The target is a bacterial protein containing a DUF5348 domain, and the binder is a 124-residue nanobody. The site is a patch of strands and loops where aromatic and aliphatic side chains lie among several acidic ones.

Target sequence: MQPLLQPLRIPAGWLVQYNNGLYEIDPNPELVPEADGWWIFKEDMLTLWHERHNRLLDVGWYPEGNLEEGHYGLVMYEGDFTGELLYEFKTRDRTVLVAEIERLLWEVSCT

Starting nanobody: QVQLQESGGGLVQAGESLRLSCAASGGTISTYTMGWFRQAPGKEREFVASISRFSDYPYAMDFVKGRFTISRDNSKNTLYLQMNSLKPEDTAVYYCAAVRAPKRLTDPDEVNYWGQGTQVTVSS

Here is the predicted structure of the unmutated complex.
């Protein structure tokens, strides 16, 4: 059974470039079989781009597939990945991650 | 922008070891995903190993797995490639590479910054 994607409140101005697996499921080994960690908790989860402000926001899990020692990685760049790293944040907590994503999205949109 | 300079290449016999170094300046390697590529004569540049900036987790091609170890020392701003049990087919110019993306590096077209390369020659 495939988990549901994590709902996000995305303000106007942001485009979804890639959404292939920020799921609404916690990195709990009791909830996620070890064989499924590689596709549920992967580096390529979510990428958003704000055209007007030229901001890239990217979310992944690092190391890919490692529920025991891994963490969500949240980054924001000017432009694309070749640009300046403006922000980074690590957490194992999905609720904290979602709050931080939404905070950053709104902060960019309100400028 | 980061500048990368490889060293430690040379001529060795099969079965021997070498350690390559890649010193970075003008940027901090902890903010990049770093990797090693190689190019044998007449061949395209190919991925060898990388290390993600988020996790320090190494990723290496199967043909070098167990023989080569990638690592970095953020205090010295230096990336390393320890090459053990060298074989003649490991003969190539080895390049240090950096990308800003936190993701696993395997594609040379994604590389933002290259070193000048260091020659490794393994005789039988």
């Amino acid at each position: 059974m495939q988990p549901l994607l994590q709902p996000l409140r995305i303000p106007a101005g942001w485009l979804v470039q890639y959404n292939n697996g920020l799921y609404e499921i916690d990195p709990n080994p009791e909830l996620v079989p070890e064989a499924d960690g590689w596709w549920i908790f992967k580096e390529d989860m979510l990428t958003l781009w704000h055209e007007r402000h030229n901001r890239l926001l990217d979310v992944g899990w690092y190391p890919e597939g490692n529920l025991e020692e891994g963490h969500y990685g949240l980054v924001m760049y000017e432009g694309d990945f070749t640009g300046e790293l403006l922000y980074e944040f690590k957490t194992r907590d999905r609720t904290v991650l979602v709050a931080e994503i939404e905070r950053l999205l709104w902060e960019v949109s309100c400028t | 922008q980061v500048q990368l300079q490889e060293s430690g290449g040379g001529l060795v016999q099969a079965g021997e070891s070498l350690r390559l170094s890649c010193a970075a300046s003008g940027g901090t390697i902890s903010t990049y995903t770093m990797g090693w590529f190689r190019q044998a004569p007449g061949k395209e540049r190919e991925f060898v190993a990388s290390i993600s900036r988020f996790s320090d987790y190494p990723y290496a091609m199967d043909f070098v797995k167990g023989r080569f170890t990638i690592s970095r020392d953020n205090s010295k701003n230096t990336l390393y490639l320890q090459m053990n049990s060298l074989k003649p087919e490991d003969t190539a110019v080895y390049y240090c590479a950096a990308v800003r993306a936190p993701k696993r590096l395997t594609d040379p077209d994604e590389v933002n910054y290259w070193g000048q390369g260091t020659q490794v020659t393994v005789s039988s």

Residues are numbered sequentially along each chain, not by an antibody scheme. All structures and outcomes here come from computation, and none has been measured.

At the start, the nanobody's CDR2 loop rests on the target's strands around Tyr62 and Val75. CDR3 lies against the target's Phe81 and reaches its acidic Asp44, Asp58 and Glu64. Each trial changes the baseline, meaning the best design so far, and is compared with it.

## Trial 1: position 100

What does R100L do in CDR3? It gives a poorer predicted binder and is dropped. The binder's Arg100 lies against the target's Thr82, with its backbone hydrogen-bonded to Tyr77. The leucine variant cannot be placed reliably, so the cause is uncertain, though a branched, purely hydrophobic side chain may suit this partly polar spot badly.

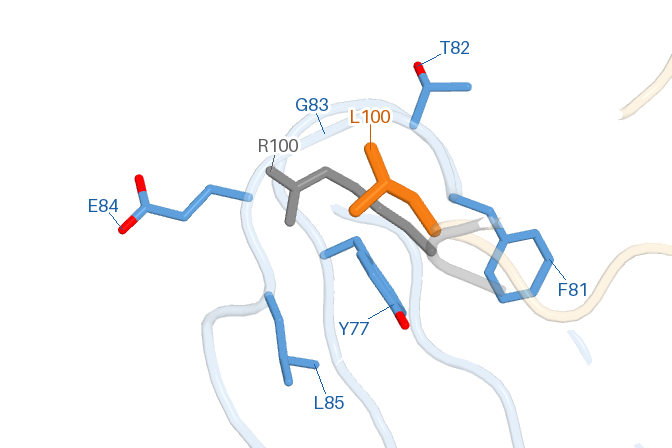
R100L is overlaid on the earlier design's pose near Tyr77, Phe81 and Thr82, with the old side chain gray, the new one orange and target residues blue. In every panel, a dashed line is a polar contact in that particular model; only those that persist from model to model count as bonds in the text.

## Trial 2: positions 54 and 99

How does F54L/V99R fare? The modelled interaction gets stronger, and the pair enters the baseline. In CDR2, Phe54 covers the target's Tyr62, His71, Gly73, Val75 and Lys90. The smaller Leu54 touches Tyr62 and Glu88, and its backbone gains a hydrogen bond to His71, perhaps because the loop sits closer. CDR3 position 99 has no lasting contact before or after, but the two changes cannot be credited separately.

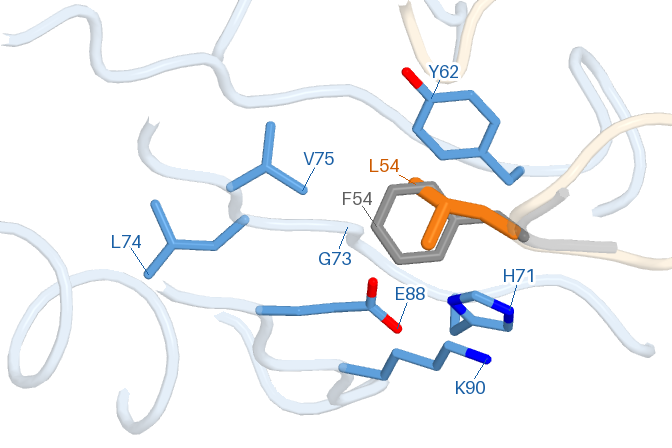
F54L is shown with the target's Tyr62, His71, Val75 and Glu88.

## Trial 3: position 100

What happens with R100H? Predicted binding is about the same, so arginine stays. The binder's His100 keeps the backbone hydrogen bond to the target's Tyr77 and the packing on Phe81 and Thr82 seen in this baseline. It loses a hydrogen bond to Thr82's backbone, which suggests that neither this bond nor a full positive charge is essential.

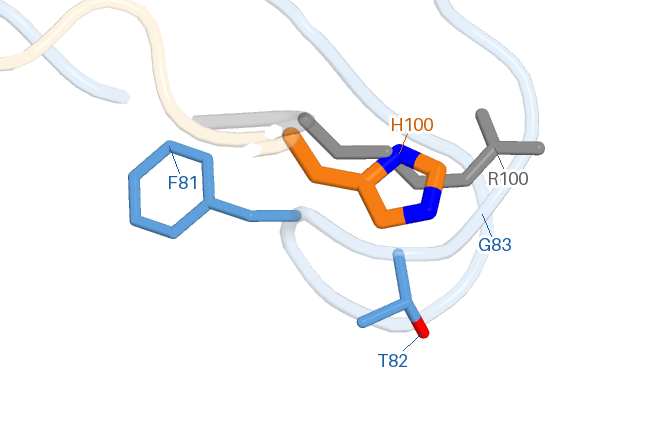
R100H is shown beside the target's Phe81 and Thr82.

## Trial 4: position 59

What is the effect of Y59R in CDR2? It is expected to hurt and is not kept. The binder's Tyr59 hydrogen-bonds to the target's Glu43, whereas Arg59 only grazes Glu64. Despite the acids nearby, the new positive charge finds no salt bridge.

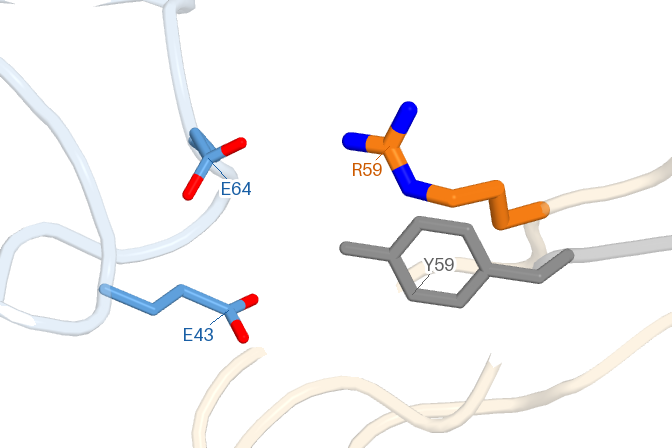
Y59R is shown with the target's Glu43 and Glu64.

## Trial 5: positions 53, 101 and 104

Where does R53P/A101G/R104K lead? The variant is a better predicted binder and becomes the baseline. In CDR2, Pro53 gives up arginine's salt bridge to the target's Glu88 and just brushes Lys90. In CDR3, Gly101 trades alanine's packing on Phe81 for faint contact with Tyr77 and Phe81, while Lys104 preserves the Glu43 contacts and the Glu64 salt bridge.

Elsewhere, the binder's Thr31 in CDR1 now meets the target's Leu85, and its Tyr57 packs and hydrogen-bonds with Glu69. The loops may be settling differently, but no single change can claim the gain.

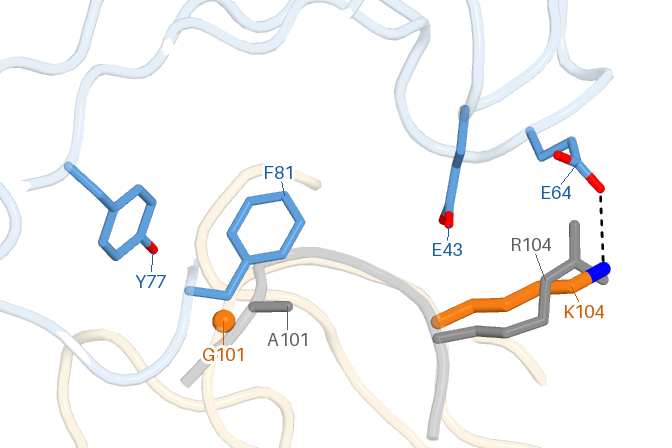
R104K and A101G are shown with the target's Glu43, Glu64, Tyr77 and Phe81.

## Trial 6: positions 54 and 101

What comes of L54Y/G101A? The modelled interaction gets much weaker, and both changes are discarded. The baseline's Leu54 sits on the target's Tyr62, Val75 and Glu88, with Gly101 close to Phe81. No dependable pose emerges for the variant. Both side chains grow, so crowding is possible, although the starting design accommodates Ala101.

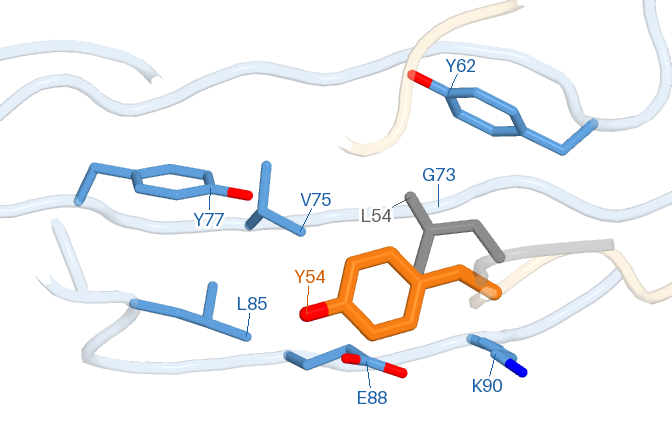
L54Y is overlaid on the earlier design's pose among the target's Tyr62, Val75, Glu88 and Lys90.

## Trial 7: positions 103, 104 and 106

How does CDR3 take K103R/K104R/T106S? This is a far poorer predicted binder, so the baseline stands. The binder's Lys103 forms salt bridges with the target's Asp44 and Asp58, hydrogen-bonds to Tyr62 and the Glu43 backbone, and lies on Phe81. The variant's placement is uncertain. Earlier designs tolerate Arg104, and Thr106 makes no stable contact, so suspicion falls on Arg103, whose broad guanidinium group may not fit where lysine's compact tip does.

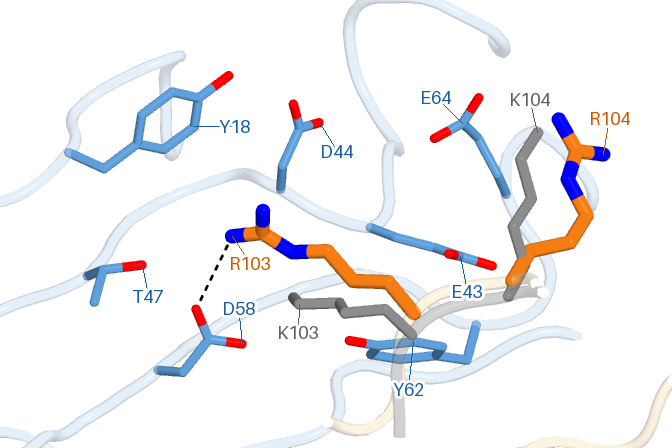
K103R and K104R are shown with the target's Glu43, Asp44, Asp58 and Glu64.

## Trial 8: positions 54 and 59

What does L54M/Y59T bring? The modelled interaction is essentially unchanged, and neither change is carried forward. The binder's flexible Met54 keeps the contacts with the target's Tyr62, Val75 and His71, and reaches Gly73 and Lys90 in place of Glu88. Thr59 loses tyrosine's packing on Pro63 and its hydrogen bonds to Glu43 and the Glu64 backbone. Either both changes are mild or one offsets the other.

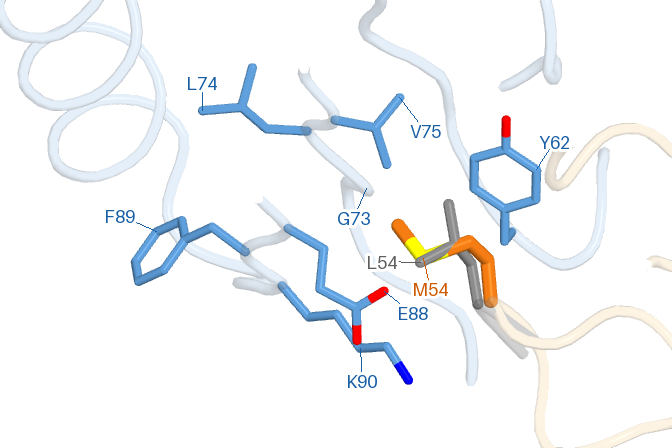
L54M is shown with the target's Tyr62, Gly73, Val75 and Lys90.

## Trial 9: position 54

And L54V on its own? It is expected to hurt badly, so leucine remains. The binder's Val54 retains the target's Tyr62, Glu88 and His71 but no longer reaches Val75, and neighbouring Ser55 comes off Pro63. A new salt bridge from the binder's Asp56 to Lys90 and packing of its Pro102 on Tyr77 do not compensate. Valine is probably too short to cover this hydrophobic patch.

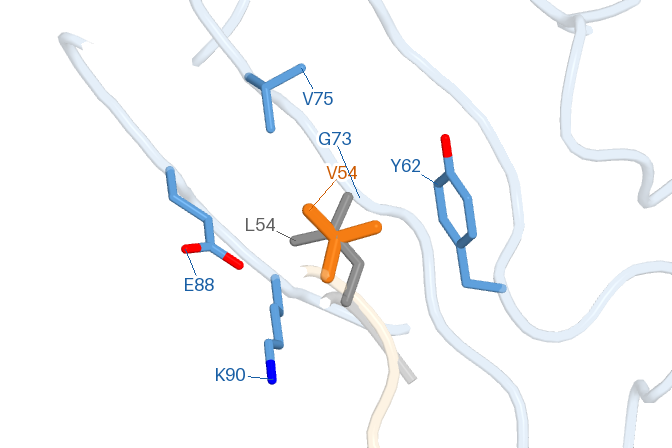
L54V is shown with the target's Tyr62, Val75 and Glu88.

## Trial 10: positions 103, 104 and 110

What follows from K103R/K104W/E110T? Predicted binding falls sharply, and the set is left behind. There is no trustworthy pose to inspect. Arginine again replaces the binder's closely held Lys103, and uncharged Trp104 cannot reproduce lysine's salt bridge to the target's Glu64. Either could matter, while the binder's Glu110 has no regular contact to lose.

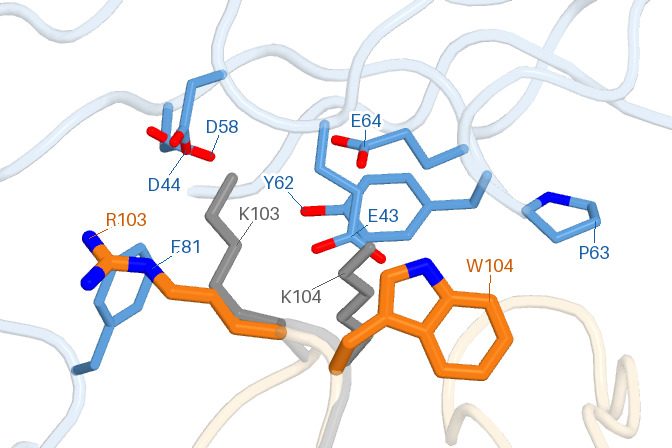
K103R and K104W are overlaid on the earlier design's pose near the target's Asp44, Asp58 and Glu64.

## Trial 11: positions 54 and 102

How does L54H/P102W turn out? The result is a much poorer predicted binder and is not adopted. In the baseline, Pro102 of CDR3 rests on the target's Tyr62 and Phe81, and Leu54 also touches Tyr62. The variant finds no convincing position. Tryptophan adds bulk and removes proline's backbone restraint, while histidine brings polarity to a hydrophobic patch, so both are plausible causes.

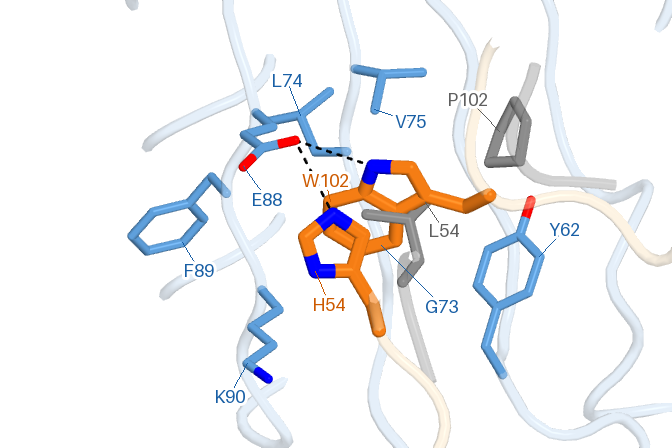
P102W and L54H are shown with the target's Tyr62, Val75 and Glu88.

## Trial 12: positions 31, 55 and 59

What about T31A/S55G/Y59F? Together they are expected to hurt greatly, and none is kept. The binder's Thr31 touches the target's Leu85, and its Ser55 touches Tyr62 and Pro63. Both are trimmed, while Phe59 lacks the hydroxyl that could bond to Glu43. Several small losses may add up, but the pose is too uncertain to tell.

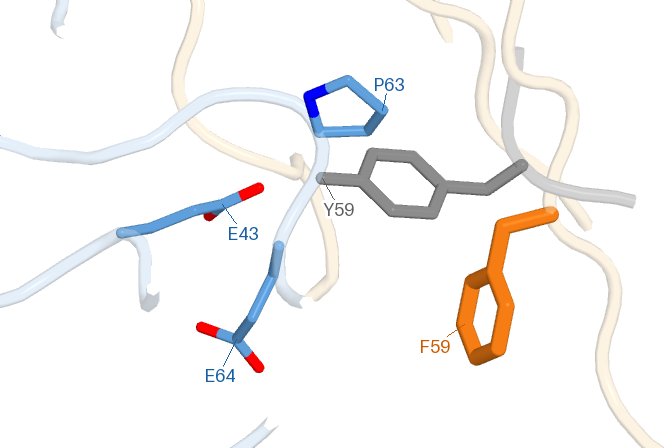
Y59F is shown with the target's Glu43, Pro63 and Glu64.

## Trial 13: positions 54, 103 and 106

What does L54F/K103R/T106M do? The modelled interaction becomes far weaker, leaving the baseline in place. No reliable arrangement is found. Phe54 fits against the target's strands in the starting design, and the binder's Thr106 has no persistent contact. That points again to disturbance around the target's Asp44 and Asp58, though K103R is not tested alone.

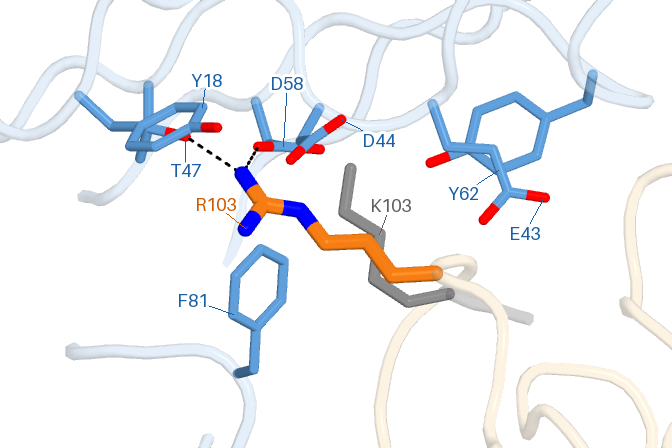
K103R is shown with the target's Asp44, Asp58, Tyr62 and Phe81.

## Trial 14: position 55

How does the single change S55L fare? It makes a far poorer predicted binder, so serine stays. The binder's Ser55 nestles against the target's Tyr62 and Pro63, and with leucine the complex has no well-defined pose. The likely reading is that there is little room here, even beside residues that might seem to welcome a hydrophobic partner.

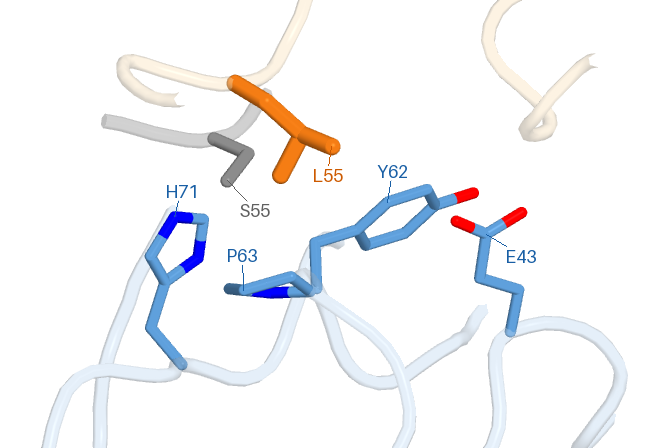
S55L is shown beside the target's Tyr62 and Pro63.

## Trial 15: positions 52 and 101

What results from S52T/G101T? The pair is expected to hurt considerably and is dropped. In CDR2, position 52 shifts its light touch from the target's Tyr62 to Glu43, while the binder's Thr101 now presses on Phe81. The binder's Lys103 moves its packing from Phe81 to Glu43, and its Tyr57 loses Glu69, although Leu54 gains a backbone hydrogen bond to Lys90. The added bulk seems to nudge the loops out of position.

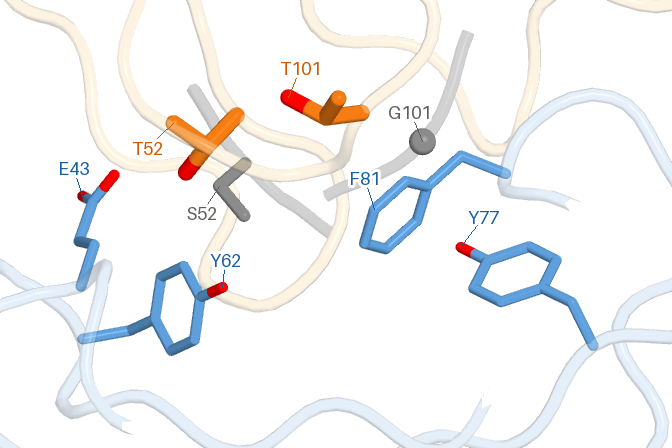
G101T and S52T are shown with the target's Glu43, Tyr62, Tyr77 and Phe81.

## Trial 16: positions 59 and 101

Where does Y59F/G101L leave the design? Its modelled interaction is much weaker, and the baseline holds. The variant cannot be positioned with confidence. The binder's Phe59 has no hydroxyl for the target's Glu43, and Leu101 may crowd Phe81. Since Thr59 loses the same bond in trial 8 without a net cost, crowding seems the likelier explanation.

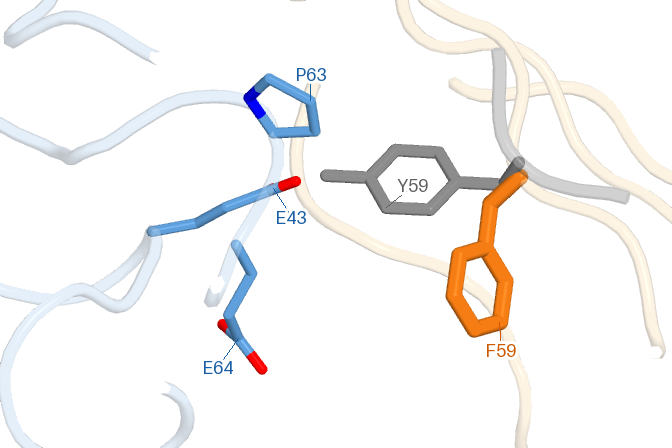
Y59F is shown near the target's Glu43, Pro63 and Glu64.

## Trial 17: position 54

What is the outcome of L54R? Predicted binding drops steeply, and the change is rejected. Arginine might in principle pair with the target's Glu88, but no credible pose results. The binder's Leu54 covers the target's Tyr62 and Val75, so a charge here may be costly to bury, especially near the target's positive Lys90.

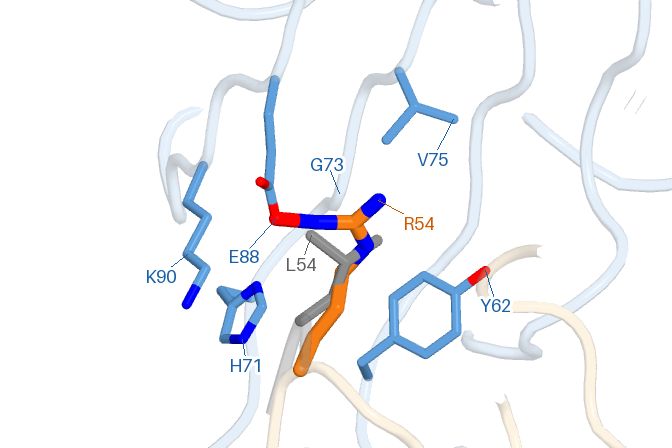
L54R is shown among the target's Tyr62, Val75, Glu88 and Lys90.

## Trial 18: positions 54 and 55

How does CDR2 respond to L54H/S55T? This variant is a much poorer predicted binder and goes no further. Its contacts cannot be read reliably. Histidine replaces leucine over the target's Val75, and threonine adds a branch beside Tyr62 and Pro63. Polarity at the first position or bulk at the second could be responsible.

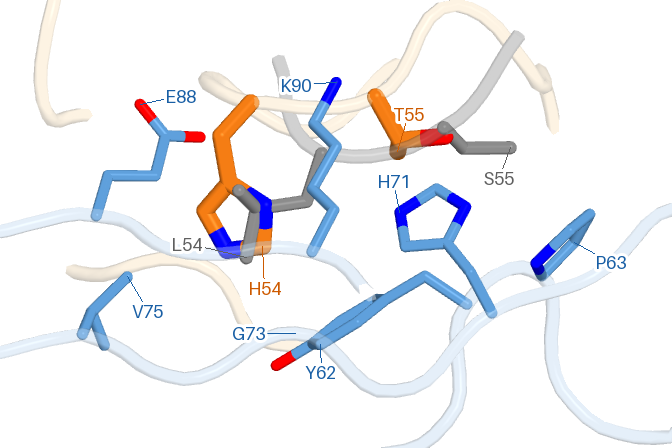
L54H and S55T are shown with the target's Tyr62, Pro63, His71 and Val75.

## Trial 19: position 100

What does R100Y do? It is expected to help and joins the baseline. By now the binder's Arg100 rests only on the target's Thr82, whereas Tyr100 lies against both Phe81 and Thr82. Its broad ring probably covers this loop better. Arginine, histidine and tyrosine all offer a flat group with some polarity, which leucine lacks.

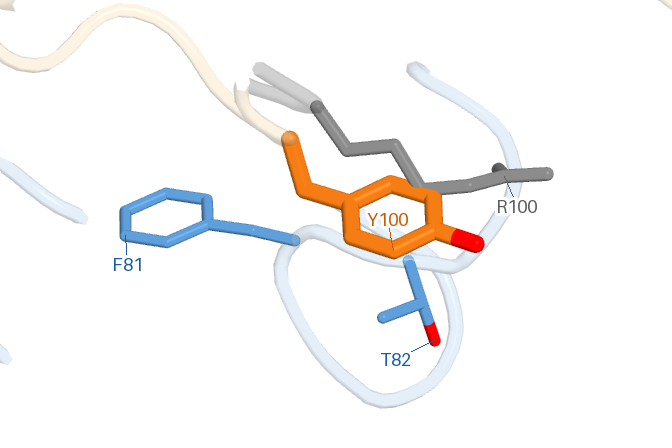
R100Y is shown beside the target's Phe81 and Thr82.

## The resulting design

The best design carries R53P/F54L/V99R/R100Y/A101G/R104K. It is a far better predicted binder than the start, though confidence in its modelled interface is only moderate.

Final nanobody: QVQLQESGGGLVQAGESLRLSCAASGGTISTYTMGWFRQAPGKEREFVASISPLSDYPYAMDFVKGRFTISRDNSKNTLYLQMNSLKPEDTAVYYCAARYGPKKLTDPDEVNYWGQGTQVTVSS

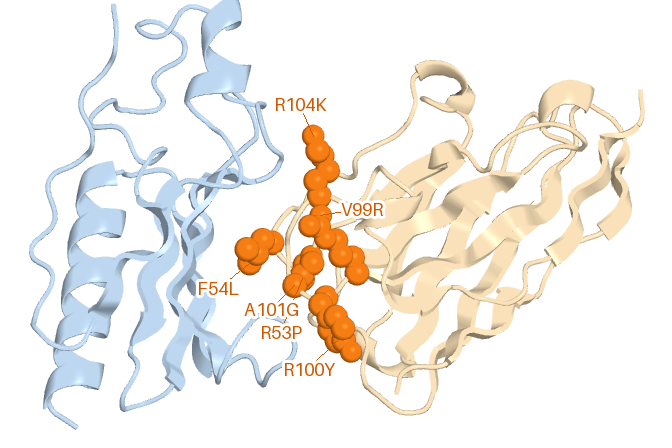
The whole final complex is shown with the target pale blue, the binder pale orange and the side chains that differ from the start as orange spheres.

## What this target wants

In CDR2, the predictions favor a medium-length hydrophobic side chain at position 54, over the target's Tyr62 and Val75. Leucine serves, and methionine may do so too. They favor a small serine at 55 beside the target's Pro63. The binder's Tyr57 and Tyr59 add hydrogen bonds to Glu69 and Glu43, although the need for Tyr59 is unsettled, and its Thr31 contributes CDR1 packing on Leu85.

In CDR3, they favor tyrosine at 100 against the target's Phe81 and Thr82, a very small residue at 101, and proline at 102 on Tyr62 and Phe81. The acidic patch is matched by the binder's Lys103, facing Asp44 and Asp58, and a positive residue at 104, facing Glu64. Support for positions 101 to 104 comes only from contacts and combined changes.

The single changes to avoid, according to the predictions, are valine or arginine at 54, leucine at 55 or 100, and arginine at 59. Histidine or tyrosine at 54, bulk at 101 or 102, and arginine at 103 are suspect, as they appear only in poorly faring combinations. Near this target's acids, the predictions favor a positive charge only where its side chain also fits.